A minibinder against a sortase family protein from Nocardioides scoriae

The starting design was a 92-residue minibinder that lay with its fifth strand paired against a strand of the target, a sortase family protein from Nocardioides scoriae. All structures and outcomes here were computed, and none was measured.

Target sequence: MSGGRLRRAAPALLVVGLGVAAGCGTTPSGDAATASSGPTADGTVAPRAVEATPARRAGAQRPEVPQQLLLPAGDAVQLAAVDTRSDGLLEVPDDVRRAGWWRGGARVGDPFGVTLLAGHVDSATQGLGAFASLLEVEAGDHFVLSSATLQQTFVATSRELVEQGPLTGRTDLTDPAGERRIVLVTCAPPYDASRGGYQRLAVVTATSLGAPVRRGGAR

Starting binder sequence: KKKKKKVDYYEVDVDEDDDGVKVERVVYLSEYDEDEGTYTVYVRIHYLTEDGEDEVIVFEYEYEVDGDEDVDEEAIVESAIDRALEEEFGIR

Predicted structure:
């Protein structure tokens, strides 16, 4: 699992400081059993001629910081860069009308990886939050993520409810690698004040619907 | 088309270069295109500029596999990462 151990700890390690033996292939000491079940030769990873053949550079690009998310209902949400907290939860801007974008994740124009977004469902002092509508998202709904010069459409593929808590055990949701997608998180019912409030998280996953285009697109 | 995708992550301890730039994280994606016989490796580098701004750059590398050659994908990926760090940041 990419990022499966906290040594992969890309999301948690930014905040948890996990010693990430960098997936340094400690697993290659493992059972790369190619013959069904027989022990794989320990020297299977021995260097081959390929070490002398460097890859050719084919391109370079600078993905852009996400600035705005357009929700399926048409509301625009301004994004702020955030970090994960020491307890593993993603920071969310105090302004309930904004959402946080985890700065360790993928940006607009990135060819792979997750952009993780978190926002409020509501607040006692400010009312309805920017991500309240996530509780009603359905598969097929569109989001548009925009940066300074680019925008890209994503289509919702799932909405699930998970236990309230740090997302460190859900590496599939916070893995900065992985297929290009956005993951949006907000609190979800039930609400129980005696147990700290919302008991669940709503998690929406949306995959890219086409390549990013220049902002203002029709030009 | 039978592409094989592998996505993984490195945390890199690197020295700052002369300009105070600090590489924080390297993430990669490698893909194999059986029809063309090529591995493509994307290398995404997260770094802090001298002014403390978070920046990202993504490099794309291609490696052609000749027919029946044994392929060490890990070596290809490491070569791409090492090259990206060396060429862009002067890091070994």
């Amino acid at each position: 699992m990419s990022g499966g151990r906290l040594r992969r700890a890309a999301p948690a390690l930014l905040v948890v400081g996990l010693g990430v033996a960098a997936g340094c292939g400690t697993t290659p000491s493992g059972d790369a059993a190619t013959a069904s079940s027989g022990p794989t030769a320990d020297g299977t990873v021995a260097p081959r001629a390929v070490e002398a053949t460097p890859a050719r550079r084919a391109g370079a690009q600078r993905p852009e910081v996400p600035q705005q998310l357009l929700l399926p209902a048409g509301d625009a949400v301004q994004l702020a860069a955030v970090d994960t907290r020491s307890d593993g939860l993603l920071e969310v801007p105090d302004d309930v009308r904004r959402a946080g974008w985890w700065r360790g994740g993928a940006r607009v124009g990135d060819p792979f990886g997750v952009t993780l977004l978190a926002g409020h469902v509501d607040s006692a002092t400010q009312g309805l939050g920017a991500f309240a509508s996530l509780l009603e998202v359905e598969a097929g709904d569109h989001f548009v993520l925009s940066s300074a010069t680019l925008q890209q459409t994503f289509v919702a593929t799932s909405r699930e409810l998970v236990e309230q808590g740090p997302l460190t055990g859900r590496t599939d949701l916070t893995d900065p690698a992985g297929e290009r997608r956005i993951v949006l998180v907000t609190c979800a019912p039930p609400y129980d004040a005696s147990r700290g409030g919302y008991q669940r998280l709503a998690v929406v996953t949306a995959t890219s619907l086409g390549a990013p285009v220049r902002r203002g697109g029709a030009r | 088309k039978k592409k094989k995708k592998k996505v993984d992550y490195y945390e890199v301890d690197v020295d700052e270069d002369d300009d105070g730039v600090k590489v924080e994280r390297v993430v990669y994606l490698s893909e194999y295109d059986e029809d063309e016989g090529t591995y493509t490796v994307y290398v995404r580098i997260h770094y802090l500029t001298e002014d403390g701004e978070d920046e990202v750059i993504v490099f794309e590398y291609e490696y052609e596999v000749d027919g029946d050659e044994d392929v060490d994908e890990e070596a290809i990926v490491e070569s791409a990462i090492d090259r990206a760090l060396e060429e862009e940041f002067g890091i070994r």

Binder V58, E60 and E62 made backbone hydrogen bonds along target R56 to Q61. Binder V27, L29, Y42 and R44, on strands 3 and 4, gathered around target F112, while E87 and E88 on the helix formed salt bridges with target R57 and R62. The starting design served as the first running best.

Step 1. E11D+Y63H changed binder E11, which had no consistent contact on strand 1, and Y63, which rested against target T53 and A55. With these mutations in the binder, predicted affinity held, and the running best stayed. The pose shifted, D11 remained free and H63 only grazed the same two residues, suggesting that the tyrosine's packing contributed little.

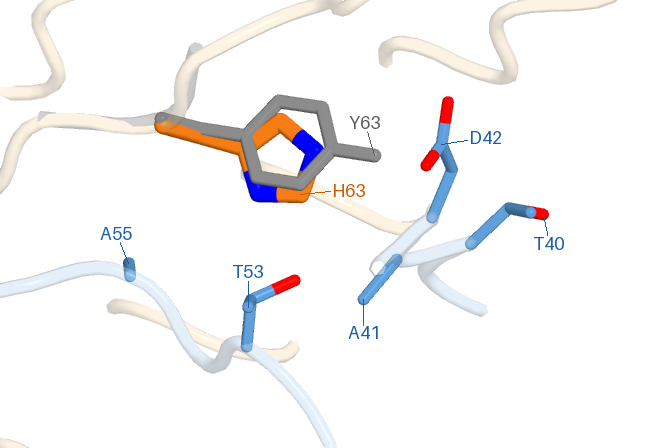
Y63H with target T53 and A55, the old binder overlaid on the new pose; in close-ups the old side chain is gray, the new one orange and target residues blue. Throughout, dashed lines are the polar contacts of just the one model drawn; the text goes by what most predictions agree on, which may be fewer bonds.

Step 2. D54E+V56H+I57L altered strand 5, where D54 formed a salt bridge with target R103, V56 lay against target P63 and R107, and I57 against target R62. The variant was expected to bind about as avidly as the running best and was not kept. H56 added a hydrogen bond to target D110, and binder E55 gained bridges to target R62 and R107. However, E54 lost the R103 bridge and approached the like-charged target D83, so gains and losses may have cancelled.

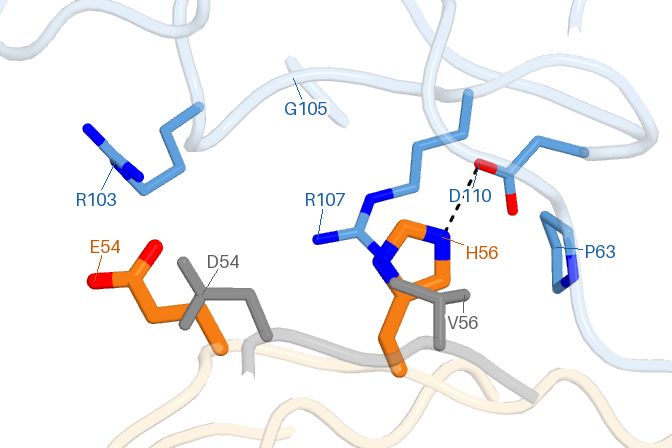
V56H and D54E with target P63, R103, R107 and D110.

Step 3. D8F+R44Y replaced binder D8, which brushed target A177, and R44, which bridged to target D110 and hydrogen-bonded to the backbone of target F112 and P176. In predicted binding, the variant fell far below the running best and was discarded. It could not be placed reliably on the target. Tyrosine cannot reproduce arginine's positive charge and multiple hydrogen bonds, making R44Y the likelier cause, although D8F was not tested separately.

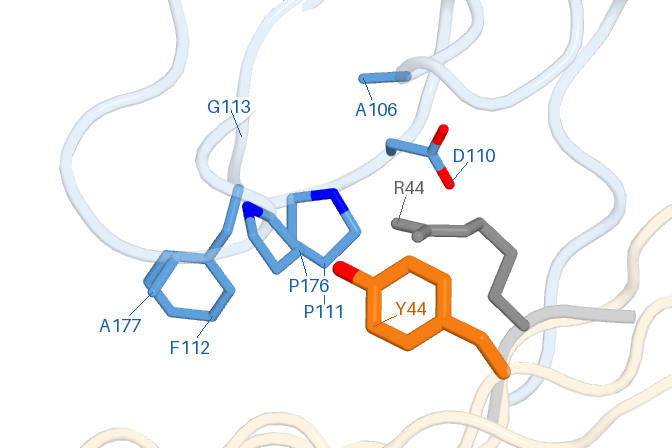
R44Y with target D110, F112 and P176.

Step 4. V56T+V58W changed two binder valines that shared target P63; V58 also contacted target P111 and paired with the backbone of target Q61. Owing to these mutations, the modelled complex weakened greatly, and they were dropped. No dependable pose emerged. Position 56 had accepted histidine in step 2, so the more plausible problem was tryptophan crowding the space between the two prolines.

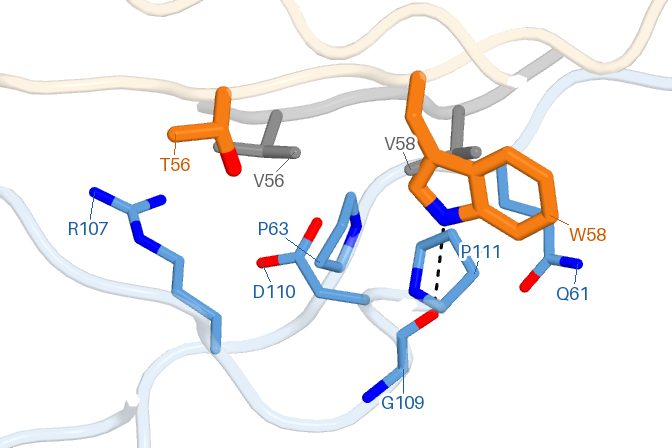
V58W and V56T with target Q61, P63, R107 and P111.

Step 5. E11A+V58E+E60D combined the free binder E11 with two strand-pairing residues: V58, beside the target prolines, and E60, bonded to the backbone of target A58 and G59. The variant's predicted affinity was far lower than that of the running best, which was retained. Its placement was too uncertain to assign contacts. Burying a charge between prolines would be costly, and aspartate is a poor strand former, so either V58E or E60D could have contributed.

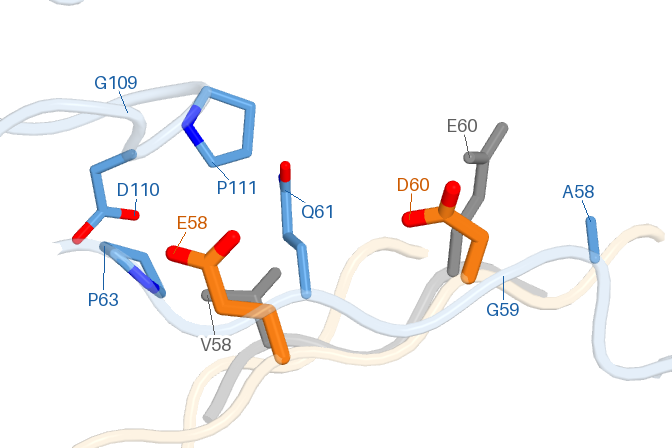
V58E and E60D overlaid on the earlier design's pose, with target A58, G59, P63 and P111.

Step 6. E55M+F59L replaced binder E55, in marginal contact with target R62 and R107, and F59, which lay against target R57 and A60. Computed binding was on par with that of the running best, and the pair was set aside. The binder adopted a different pose, with M55 against target R57, A58 and G59 and L59 just reaching target A55. The tie therefore said little about either mutation in the original arrangement.

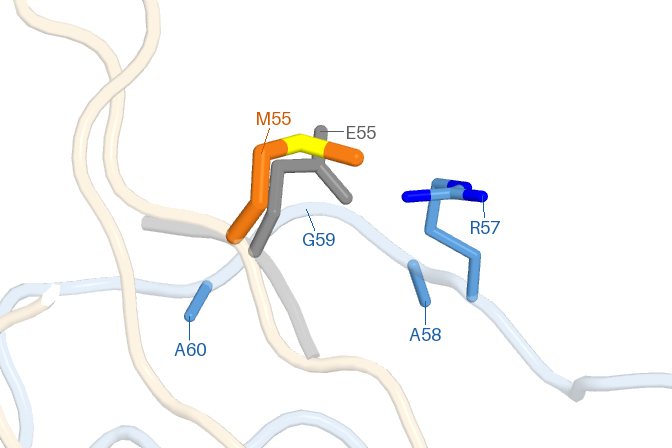
E55M with target R57 to A60, the old binder overlaid on the new pose.

Step 7. L29K+F59V changed binder L29, which touched target F112, and again F59, beside target R57 and A60. With this pair, predicted affinity rose, and the variant became the running best. K29 still contacted F112 and V59 retained R57, while binder E88 switched its salt bridge from target R62 to R57. Valine favors strands, and lysine can lay its aliphatic stem against an aromatic ring, but neither mutation could be credited alone.

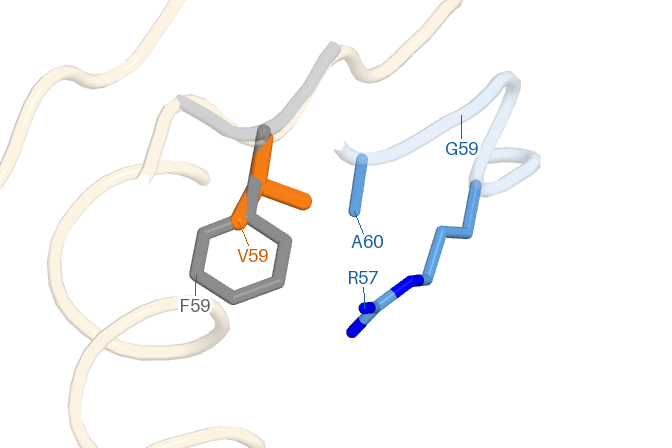
F59V with target R57, G59 and A60, the old binder overlaid on the new pose.

Step 8. Y10G+E60K+E64P altered binder Y10, which had no lasting contact, E60, paired with target A58 and G59, and E64, by then only skimming target T53. The variant was expected to bind more avidly than the running best and replaced it. K60 preserved the backbone bonds, P64 settled against T53, and binder Y9 gained contacts with target F112, A177 and G178. Glycine at position 10 may have freed the neighboring tyrosine to reach this patch.

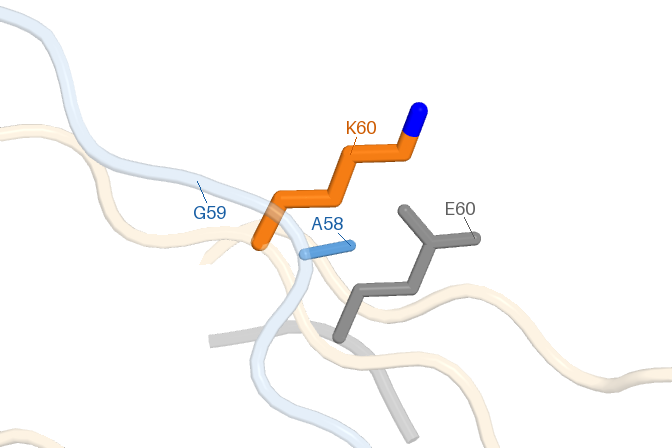
E60K with target A58 and G59.

Step 9. E11D+Y28F+R92I changed three binder residues now near the target's N-terminal segment: E11 paired with the backbone of target A9, Y28 hydrogen-bonded to target R8, and R92 grazed target M1 and G3. The variant roughly matched the running best in predicted binding and was not adopted. Both hydrogen bonds disappeared and I92 made no regular contact, suggesting that this segment supplied little grip.

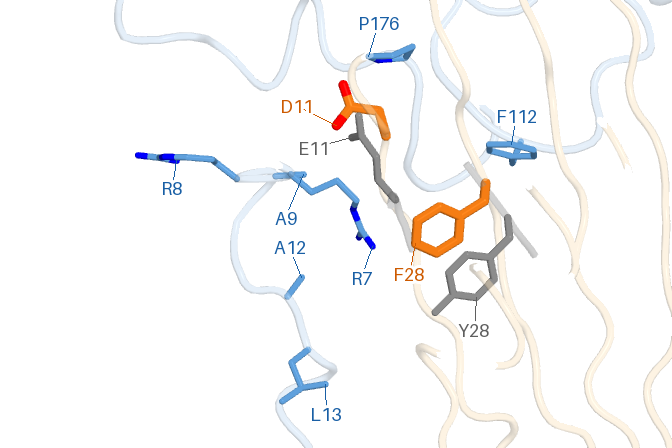
E11D and Y28F with target R8, A9 and F112.

Step 10. D15E+V71A modified two binder loop residues: D15, bonded to the backbone of target R5, and V71, lightly touching target V50. The modelled complex stayed about as stable as before, leaving the running best in place. Neither new residue maintained a contact, so both original interactions were probably peripheral.

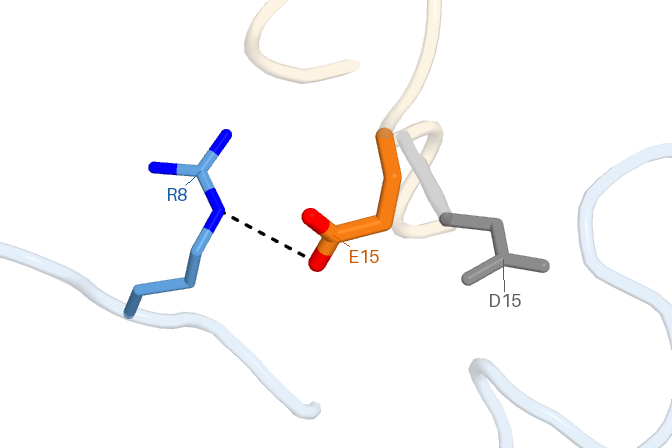
D15E with target R8, the old binder overlaid on the new pose.

Step 11. V12I+K60E enlarged binder V12, which lay against target L6 and R7, and restored glutamate at position 60, opposite target A58 and G59. Predicted affinity appeared about the same, and the running best stood. I12 lost its contacts, whereas E60 kept the strand pairing. Reversing the charge cost nothing evident, arguing against lysine as the main source of the gain in step 8.

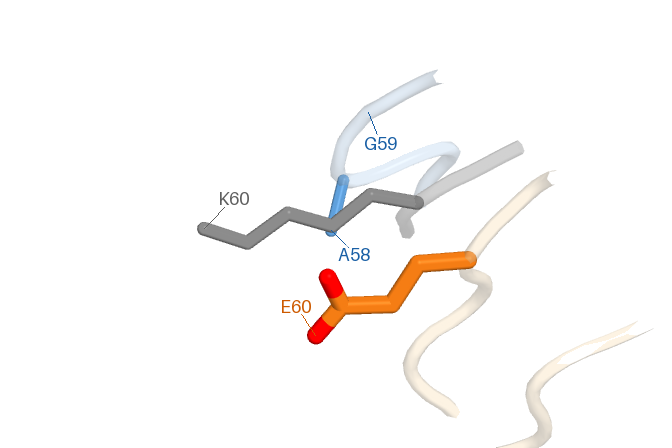
K60E with target A58 and G59.

Step 12. V14L+K60V+Y61E changed binder V14, which brushed target R5 and L6, the strand-paired K60, and Y61, which rested on target R57. Computed binding was level with that of the running best, so the set was not carried forward. V60 retained the backbone bonds, consistent with a position used mainly for its main chain. E61 formed a salt bridge with R57, perhaps offset by binder R83 losing its hydrogen bond to target A55.

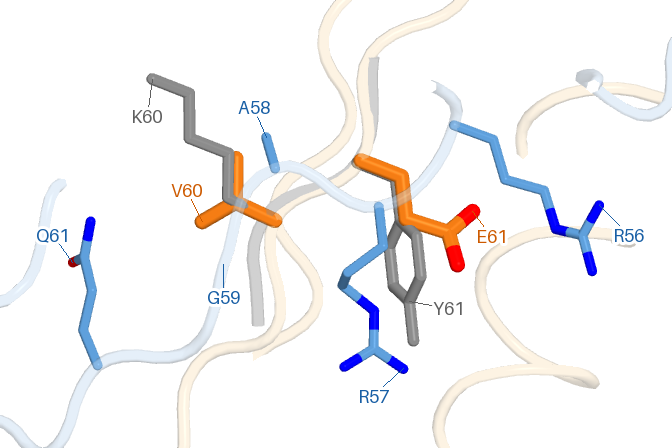
K60V and Y61E with target R56 to G59, the old binder overlaid on the new pose.

Step 13. E11L+K29A+V77T replaced binder E11, paired with target A9, K29, against target F112, and V77, a helix residue without stable target contact. With these mutations, predicted affinity fell, and the variant was rejected. A29 still touched F112, but binder Y9 lost target F112, A177 and G178 as the pose shifted. Losing that packing plausibly explained the decline, though the mutation responsible was not isolated.

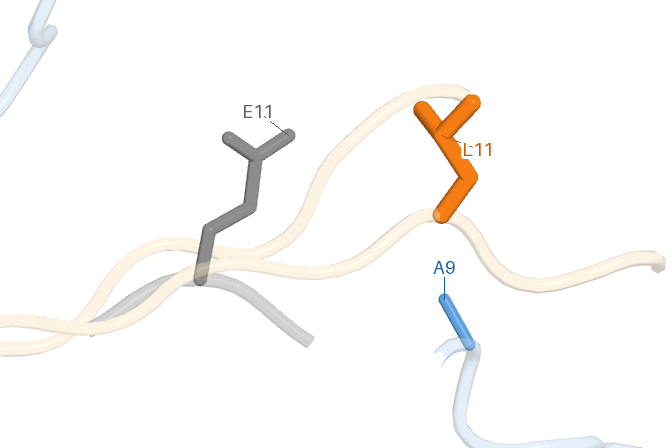
E11L with target A9, the old binder overlaid on the new pose.

Step 14. E11S+V27D changed binder E11, still bonded to target A9, and V27, which contacted target F112 and A177. The variant was expected to bind more avidly than the running best and took its place. In a shifted pose, S11 lay at the edge of target P176 and A177, and D27 kept both of the valine's partners. These contacts did not explain the improvement.

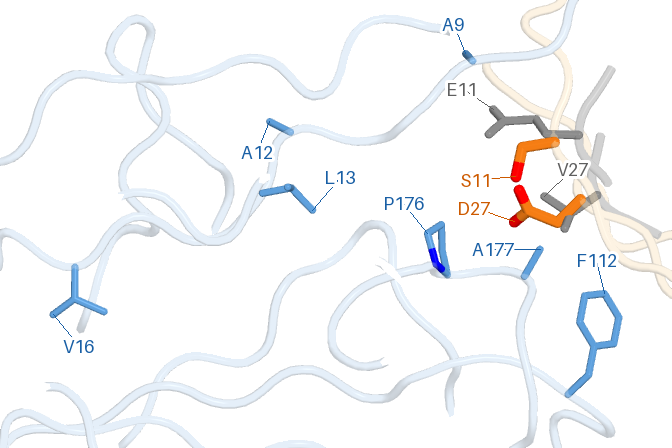
E11S and V27D with target A9, F112, P176 and A177.

Step 15. E24R+K29E reversed the charges of binder E24, which had no persistent contact, and K29, beside target F112. In predicted binding, the variant underperformed the running best and was dropped. E29 kept F112 and hydrogen-bonded to the backbone of target G178, but binder Y9 exchanged target G178 and E179 for P176, and binder R25 lost its bond to target G104. As in step 13, replacing K29 coincided with disturbed Y9 packing, hinting that the lysine helped support it.

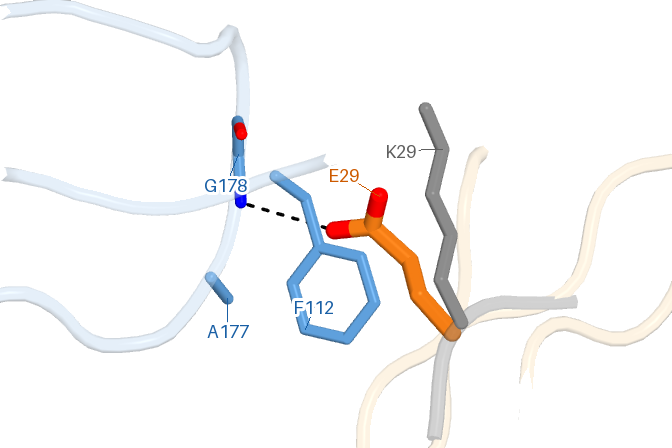
K29E with target F112, A177 and G178, the old binder overlaid on the new pose.

The best design overall came from step 14 and carried Y10G+E11S+V27D+L29K+F59V+E60K+E64P. Its predicted binding was far better than that of the start, and its interface was modelled with confidence.

Final binder sequence: KKKKKKVDYGSVDVDEDDDGVKVERVDYKSEYDEDEGTYTVYVRIHYLTEDGEDEVIVVKYEYPVDGDEDVDEEAIVESAIDRALEEEFGIR

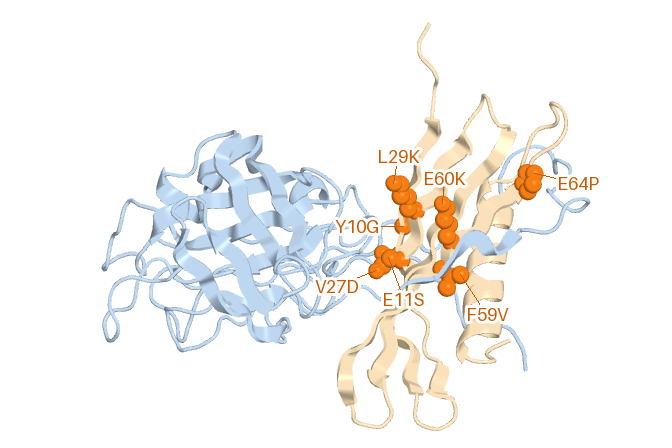
The final complex, with the target pale blue, the binder pale orange and side chains that differ from the start as orange spheres.

For this target, the predictions favor a binder that pairs positions 58, 60 and 62 with the backbone of target R56 to Q61. They favor a compact, nonpolar valine at 58, between target P63 and P111, whereas position 60 accepted glutamate, lysine or valine. They also favor surrounding target F112 with the aromatic rings of binder Y9 and Y42, lysine at 29, and arginine at 44 to engage target D110 and nearby backbone. Acidic binder residues at 54, 62, 87 and 88 complemented target R103, R56 and R57, although variants with new salt bridges did not always improve.

The predictions argue against bulk or charge at 58, removing R44, and replacing K29 with alanine or glutamate, with the caveat that each was tested alongside other mutations. Contacts with the target's N-terminal segment appeared dispensable.